A tyrosine on a beta strand, surrounded by greasy side chains, marks this site on a Bet v I/major latex protein domain-containing protein from Populus. The binder is a nanobody, numbered sequentially rather than by an antibody scheme. Every structure and binding effect here, however plausible, is computed rather than measured.

Target: MGVITLENEFAVAVAPAKLFKAYCLEIDTLLPKILPEHIKSSEIIEGNGGPGTIRKITFAEGKELSYAKQKIEAIDEENLTYSFSLIEANVWKDAVEKVTYEHKFVPTPEGGSICKRTSTYYIKGDA

Starting nanobody: QVQLQESGGGLVQAGGSLRLSCAASGNIFSNELSGWYRQAPGKEREFVAAITNSGSTDYADSVKGRFTISRDNAKNTVYLQMNSLKPEDTAVYYCASNSFRYWGQGTQVTVSS

Here is the predicted structure of the unmutated complex.
Amino acid sequence: MGVITLENEFAVAVAPAKLFKAYCLEIDTLLPKILPEHIKSSEIIEGNGGPGTIRKITFAEGKELSYAKQKIEAIDEENLTYSFSLIEANVWKDAVEKVTYEHKFVPTPEGGSICKRTSTYYIKGDA
Amino acid sequence: QVQLQESGGGLVQAGGSLRLSCAASGNIFSNELSGWYRQAPGKEREFVAAITNSGSTDYADSVKGRFTISRDNAKNTVYLQMNSLKPEDTAVYYCASNSFRYWGQGTQVTVSS
């Protein structure tokens, strides 16, 4: 199994605490309303919203209804960090075991956020 | 949508070389991770190589030292240089882009002894 790590940053015109709350705490109700061009729906299929919760996220784009299953790994509201894994996605064609995302939300002078994301891909192979 | 087209496959004798290309078209912004997989008849799809948008690479142990993945961002193309080919490298080679969201149709590589 291969492990690939990469880092990205995203600028978002939403203050860090508000973005954290929407993205991490209220994803099922707020994100489809705020980002309808990206997220069609998000629903809890196991757990209660804390670490260990599994969500099914259905994306708005694609000829097939694209989805991923998300497992929440860690939530730190004080430091505005949030980690989850995608443990299943139909587009991977069984090539990927999971991807873990670690996020930190940092303010910008304009009142928005920089979302810093570390992605770790766990690649099926070499067996 | 992104479309991927593999090319460069074919028949080659053991010890030979091939260069595979994967040209991407369509909406290709945000291609942070591309790679190659292969599948031989009767076997599961096997990871071969990956390259990040920063140029970092990873390889399966079975191809390290023989295969090299590279990219040309101006052409939106990823390459797989395959040297010292062995009969066990015979497979259909698939490229993937956008963190394995999009896949090509595959190109056949056959290595004769």
């Amino acid at each position: 199994m291969g492990v690939i790590t990469l880092e990205n940053e995203f600028a978002v015109a939403v203050a860090p605490a508000k973005l954290f709350k929407a993205y991490c705490l209220e994803i099922d109700t707020l994100l489809p309303k705020i980002l309808p061009e990206h997220i069609k729906s998000s629903e809890i299929i196991e757990g209660n919203g804390g670490p260990g919760t599994i969500r099914k996220i259905t994306f708005a784009e694609g000829k097939e209804l694209s989805y991923a299953k998300q497992k929440i790994e860690a939530i730190d509201e004080e430091n505005l960090t949030y980690s989850f894994s995608l443990i299943e996605a139909n587009v991977w064609k069984d090539a990927v075991e999971k991807v873990t995302y670690e996020h930190k939300f940092v303010p910008t002078p304009e009142g928005g956020s920089i979302c810093k994301r570390t992605s770790t891909y766990y690649i099926k192979g070499d067996a | 949508q992104v479309q991927l087209q593999e090319s460069g496959g074919g028949l080659v004798q053991a010890g030979g070389s091939l260069r595979l290309s994967c040209a991407a078209s369509g909406n290709i912004f945000s291609n942070e991770l591309s790679g190659w997989y292969r599948q031989a008849p009767g076997k599961e799809r096997e990871f071969v190589a990956a390259i990040t948008n920063s140029g970092s690479t990873d390889y399966a142990d079975s191809v390290k030292g023989r295969f090299t993945i590279s990219r040309d961002n101006a052409k939106n193309t990823v390459y797989l240089q395959m040297n010292s080919l062995k009969p066990e490298d015979t497979a259909v080679y698939y490229c993937a882009s956008n963190s394995f969201r999009y896949w090509g149709q595959g190109t056949q590589v056959t290595v004769s002894s």

That tyrosine is the target's Tyr121, and the nanobody's Leu33, Ser99 and Phe100 all rest against it. The starting design is the current lead, and each trial makes its substitutions in whichever nanobody leads.

Take Leu33 to Gly, Asn53 to Thr, Ser99 to Gly and Arg101 to Val: is the predicted binder stronger, weaker or unchanged? Much weaker, with no reliable placement on the target. Glycine removes both Leu33's packing against the target's Ile4, Leu6 and Tyr121 and the hydroxyl of Ser99, a hydrogen-bond partner of Tyr121.

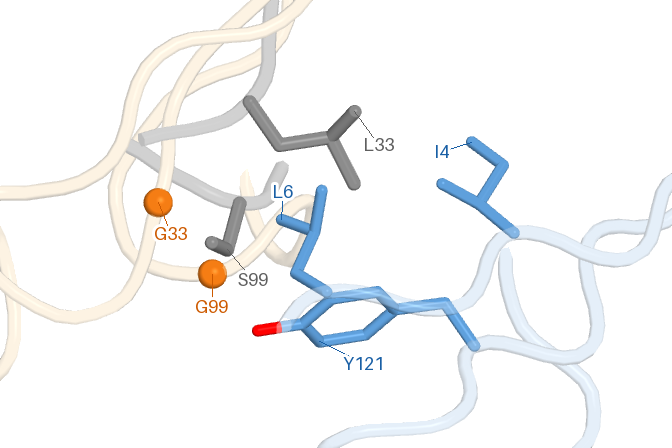
Ser99 to Gly and Leu33 to Gly, with old side chains gray, new ones orange, and target Ile4, Leu6 and Tyr121 blue. In every panel, a dashed line is a polar contact in that particular model; only those that persist from model to model count as bonds in the text.

Do Leu33 to Ile, Thr52 to Val, Ser99 to Ala and Phe100 to Leu improve the modelled fit? No, predicted binding worsens sharply, and the docking becomes uncertain. Phe100 covers the target's Val96, Tyr121 and Ile123, so shape may matter here as much as greasiness.

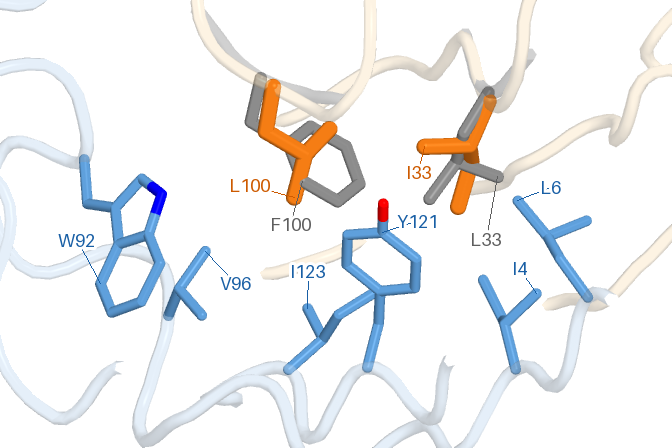
Phe100 to Leu and Leu33 to Ile near target Ile4, Val96, Tyr121 and Ile123.

What affinity change is expected from Glu32 to Ser, Ala50 to Asp, Asn53 to Phe and Arg101 to Ala? A large decrease, with no dependable pose. Serine may be too short to keep Glu32's hydrogen bond to the target's Asn8, and Asp50 brings charge near its nonpolar Ile4.

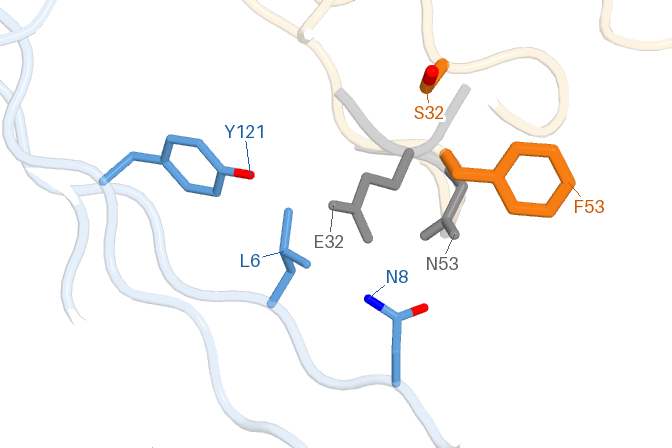
Glu32 to Ser and Asn53 to Phe, overlaid on the earlier pose near target Leu6 and Asn8.

Do Asn53 to Lys, Ser99 to Gly, Phe100 to Tyr and Arg101 to Thr compromise predicted binding? Yes, it weakens, and the pose is unresolved. Tyr100 keeps the ring but adds a hydroxyl that the greasy patch may not welcome.

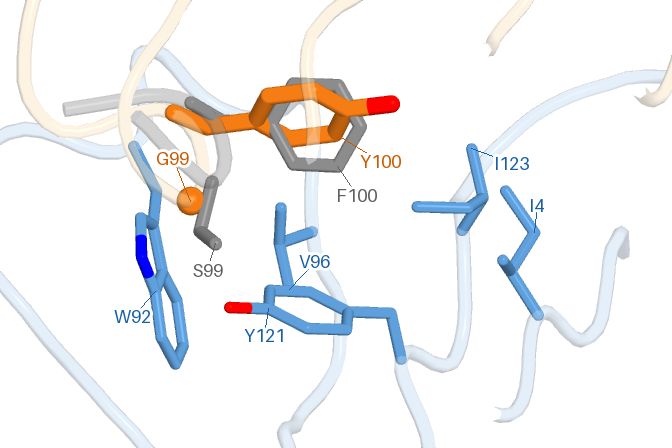
Phe100 to Tyr and Ser99 to Gly near target Val96, Tyr121 and Ile123.

With Glu32 to Asp, Thr52 to Ser, Asn53 to Val and Arg101 to Ser, is modelled binding stronger, weaker or the same? Far weaker, without a trustworthy complex. Aspartate keeps Glu32's charge but perhaps not its reach to the target's Leu6 and Asn8.

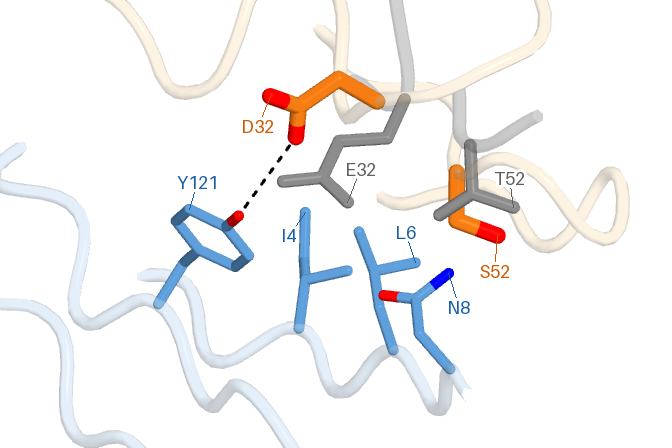
Glu32 to Asp and Thr52 to Ser near target Ile4, Leu6 and Asn8.

Is the computed fit better with Asn53 to Tyr, Asp58 to Tyr, Ser99 to Tyr and Phe100 to Val? No, it is much worse, and no clear pose emerges. The new rings could crowd the interface, while valine covers less than Phe100 does.

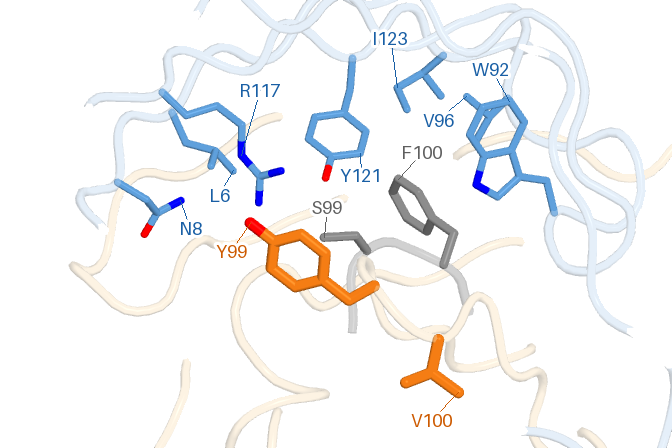
Phe100 to Val and Ser99 to Tyr, overlaid on the earlier pose near target Val96, Tyr121 and Ile123.

How should predicted affinity respond to Leu33 to Pro, Ser99 to Pro, Phe100 to Met and Arg101 to Ser? It falls steeply, leaving the placement in doubt. Proline restricts the backbone and lacks an amide hydrogen, so it may distort both loops facing the target's Tyr121.

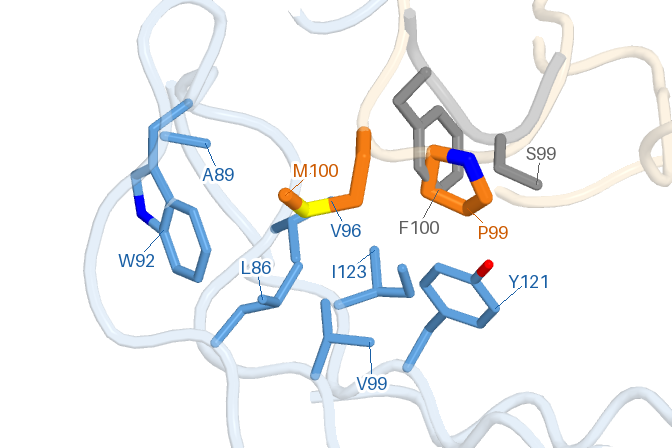
Phe100 to Met and Ser99 to Pro near target Trp92, Val96 and Tyr121.

Do Asn53 to Leu, Ser54 to Asp, Ser99 to Val and Arg101 to Ile harm predicted binding? No, they improve it, and this becomes the current lead. Leu53 and Asp54 now lean on the target's Leu6. Val99 gives up the hydrogen bond to the target's Tyr121 but still packs there and gains a backbone hydrogen bond with its Trp92. Where Arg101 only grazes the target's Val91, Ile101 settles against both Val91 and Leu65. Added nonpolar contact plausibly helps, though no single substitution can take the credit.

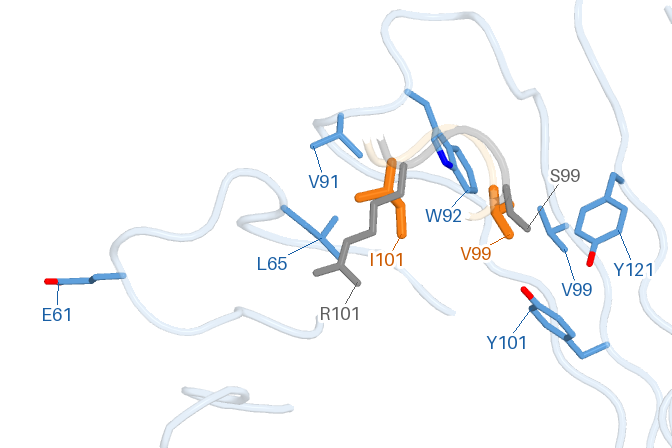
Ser99 to Val and Arg101 to Ile near target Leu65, Val91, Trp92 and Tyr121.

Do Phe29 to Tyr and Ser34 to Ala give a stronger, weaker or equal binder in the model? A stronger one, which takes the lead. Neither position steadily touches the target before or after, so contacts do not explain the gain.

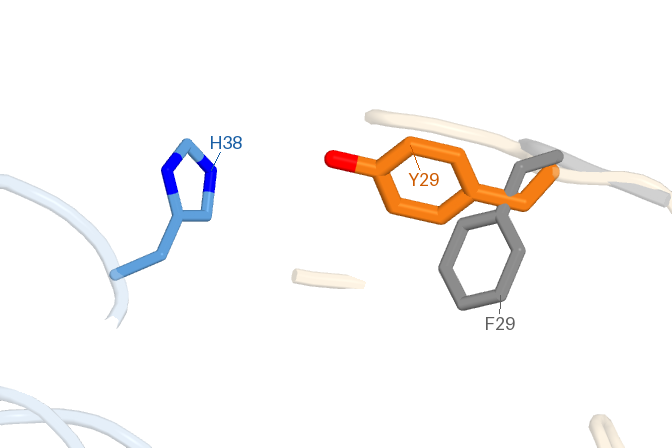
Phe29 to Tyr with target His38.

Do Ile28 to Thr and Thr57 to Tyr improve the predicted fit? No, it is about unchanged, and the lead stays. Position 28 makes no lasting contact and position 57 still only brushes the target's Ile4, while the nanobody's Ser56 slips off that residue.

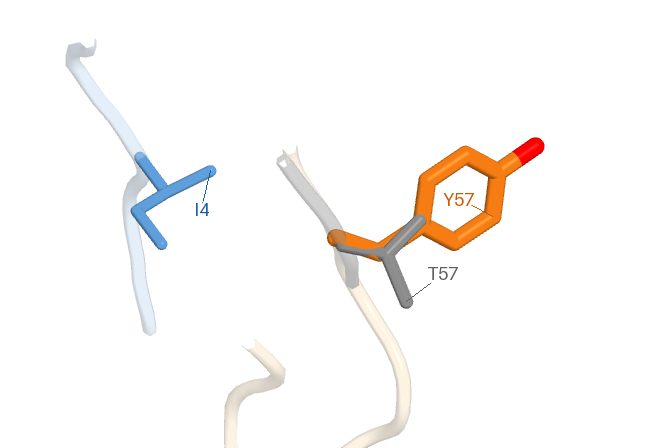
Thr57 to Tyr beside target Ile4.

What is the expected affinity change for Ser56 to Asn with Ile101 to Arg? A large decrease. Asn56 adds a hydrogen bond to the backbone of the target's Thr5, but Arg101 loses the target's Leu65 and keeps only Val91. A charged side chain on this greasy patch is the likelier culprit.

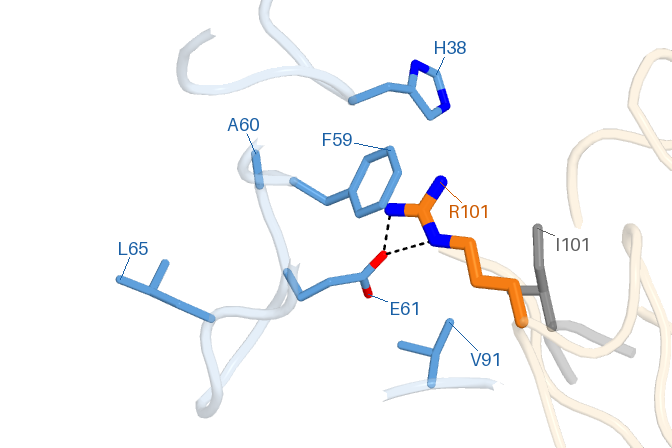
Ile101 to Arg near target Leu65 and Val91.

Is predicted binding compromised by Leu53 to Asn, Ser56 to Thr, Val99 to Ser and Ile101 to Leu? No, it roughly matches the current lead, which is kept. The pose shifts: Asn53 hydrogen-bonds to the target's Asn8 and Glu7 backbone, Ser99 to the target's Tyr101, and Leu101 packs against its Leu65 and Trp92. These gains may offset the losses, including Thr56's contact with target Ile4 and Glu32's with target Leu6.

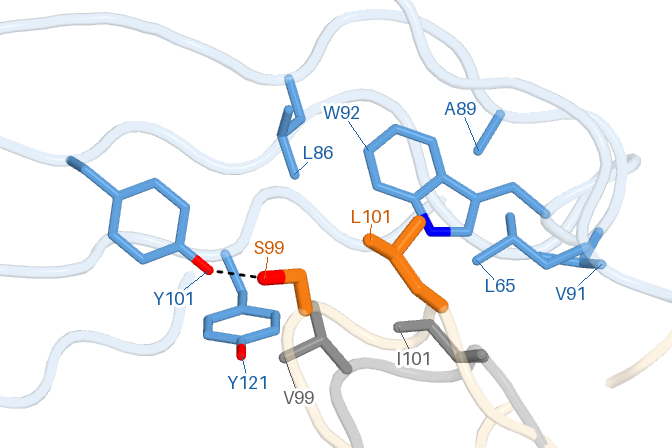
Val99 to Ser and Ile101 to Leu near target Leu65, Trp92, Tyr101 and Tyr121.

Stronger, weaker or unchanged: what is predicted for Thr52 to Leu, Phe100 to Leu, Ile101 to Val and Tyr102 to Trp? Far weaker, with no settled pose. Thr52 now nestles among the target's Ile4, Leu6 and Tyr121, where leucine may not fit, and Phe100's ring is gone too.

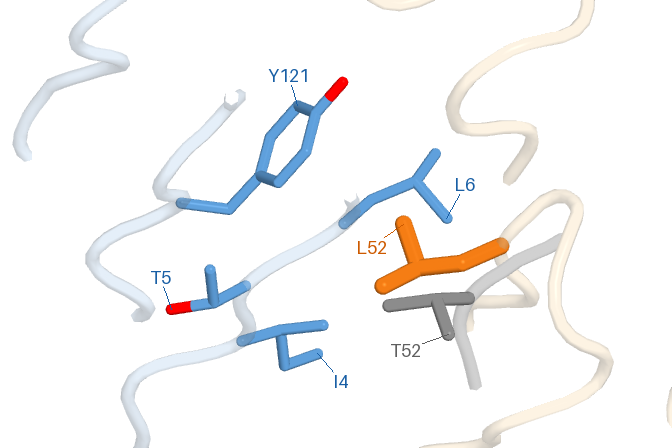
Thr52 to Leu near target Ile4, Leu6 and Tyr121.

Do Leu53 to Tyr, Asp54 to Tyr, Val99 to Thr and Ile101 to Val improve modelled complementarity? No, predicted binding worsens greatly, and the docking is unreliable. Adjacent tyrosines could crowd the target's Leu6, and Val101 may fall short of its Leu65.

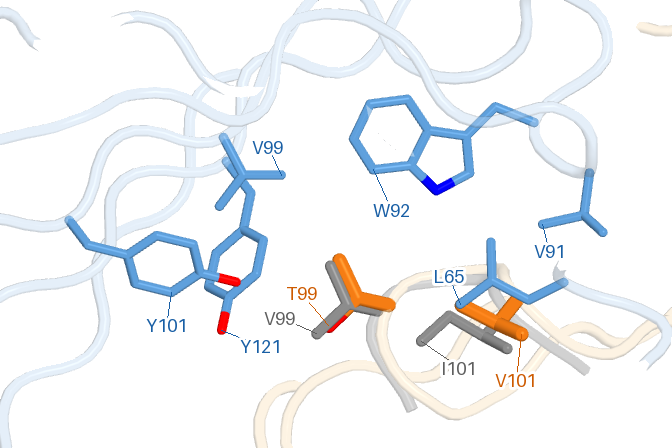
Val99 to Thr and Ile101 to Val near target Leu65, Val91, Trp92 and Tyr121.

Which way does computed affinity move with Tyr29 to Thr, Leu33 to Phe, Thr52 to Ile and Ile101 to Arg? Sharply down, with no convincing placement. Larger residues at 33 and 52 may jostle the target's Tyr121, and arginine again replaces a well-packed isoleucine.

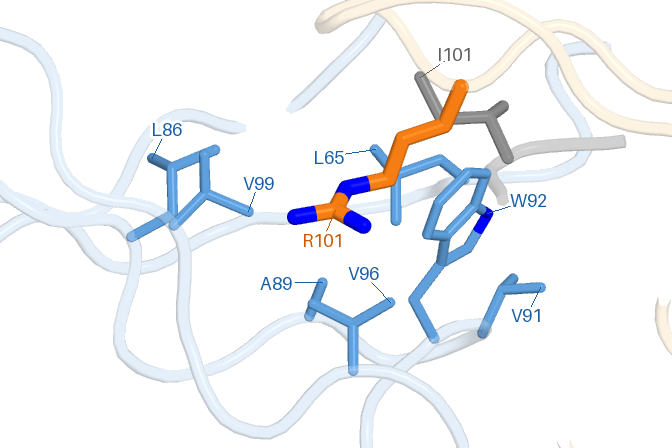
Ile101 to Arg near target Leu65, Val91 and Trp92.

Do Ile28 to Thr, Ser56 to Asn, Thr57 to Tyr and Asn98 to His weaken predicted binding? No, they strengthen it, giving a new lead. Asn56 trades packing on the target's Ile4 for a hydrogen bond to its Thr5 backbone, and the nanobody's Leu33 regains Ile4. Since Thr28 and Tyr57 together were neutral earlier, the gain probably involves Asn56 or His98, though His98 makes no persistent contact. Asn56's presence here also points to Arg101 as the problem when those two were paired.

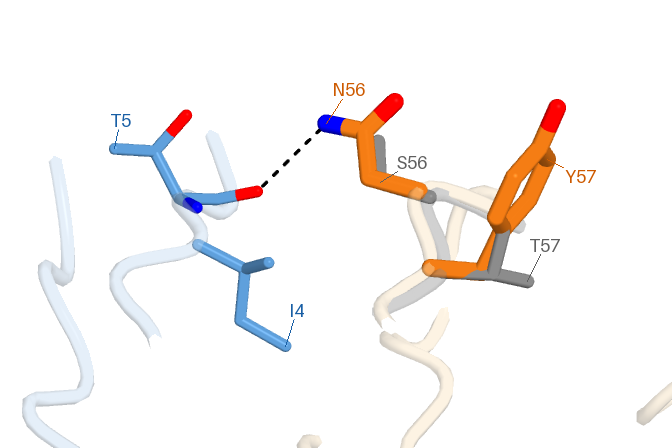
Ser56 to Asn and Thr57 to Tyr near target Ile4 and Thr5.

Do Ala50 to Phe, Asp54 to Asn, Phe100 to Tyr and Ile101 to Leu make the predicted binder stronger, weaker or no different? Much weaker, with an uncertain pose. Leu101 was tolerated before, so suspicion falls more on Phe50's bulk near the target's Ile4 and Ile123, or on Tyr100's hydroxyl.

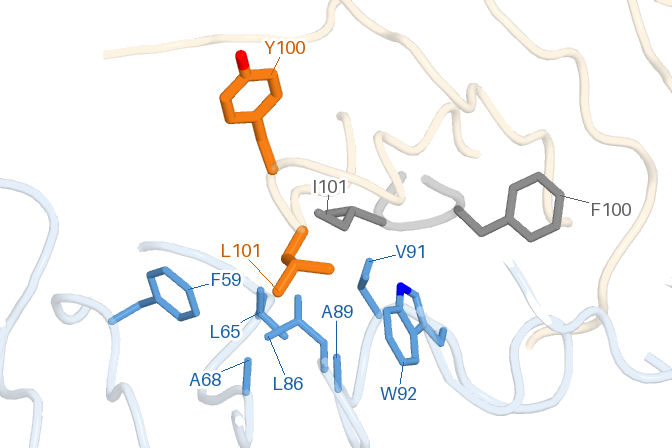
Ile101 to Leu and Phe100 to Tyr near target Leu65, Val91 and Trp92.

The best design overall carries Thr28, Tyr29, Ala34, Leu53, Asp54, Asn56, Tyr57, His98, Val99 and Ile101. It is predicted to bind far better than the start, with a confidently modelled interface.

Final nanobody: QVQLQESGGGLVQAGGSLRLSCAASGNTYSNELAGWYRQAPGKEREFVAAITLDGNYDYADSVKGRFTISRDNAKNTVYLQMNSLKPEDTAVYYCASHVFIYWGQGTQVTVSS

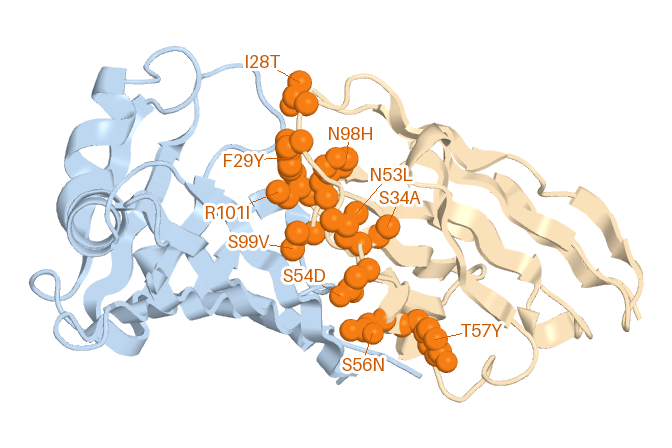
The final complex, with the target pale blue, the nanobody pale orange and side chains that differ from the start as orange spheres.

The predictions favor close-fitting, mostly nonpolar cover for this target. On the nanobody, that means Leu33 and Thr52 against the target's Ile4 and Tyr121, Phe100 over its Val96 and Ile123, and isoleucine or perhaps leucine at 101 against its Leu65. Nanobody positions 53 and 99 accept either leucine and valine or, in a shifted pose, asparagine and serine, while framework Tyr37, Phe47 and Trp103 extend the contact. Polar groups are favored where they find partners: Glu32 with the target's Asn8 and, by a salt bridge, Arg117, and Asn56 with its Thr5 backbone.

The predictions disfavor restoring arginine at nanobody position 101, and replacing Glu32, Leu33, Ala50, Thr52 or Phe100, even conservatively. Those replacements always came with other substitutions, so each warning remains an inference.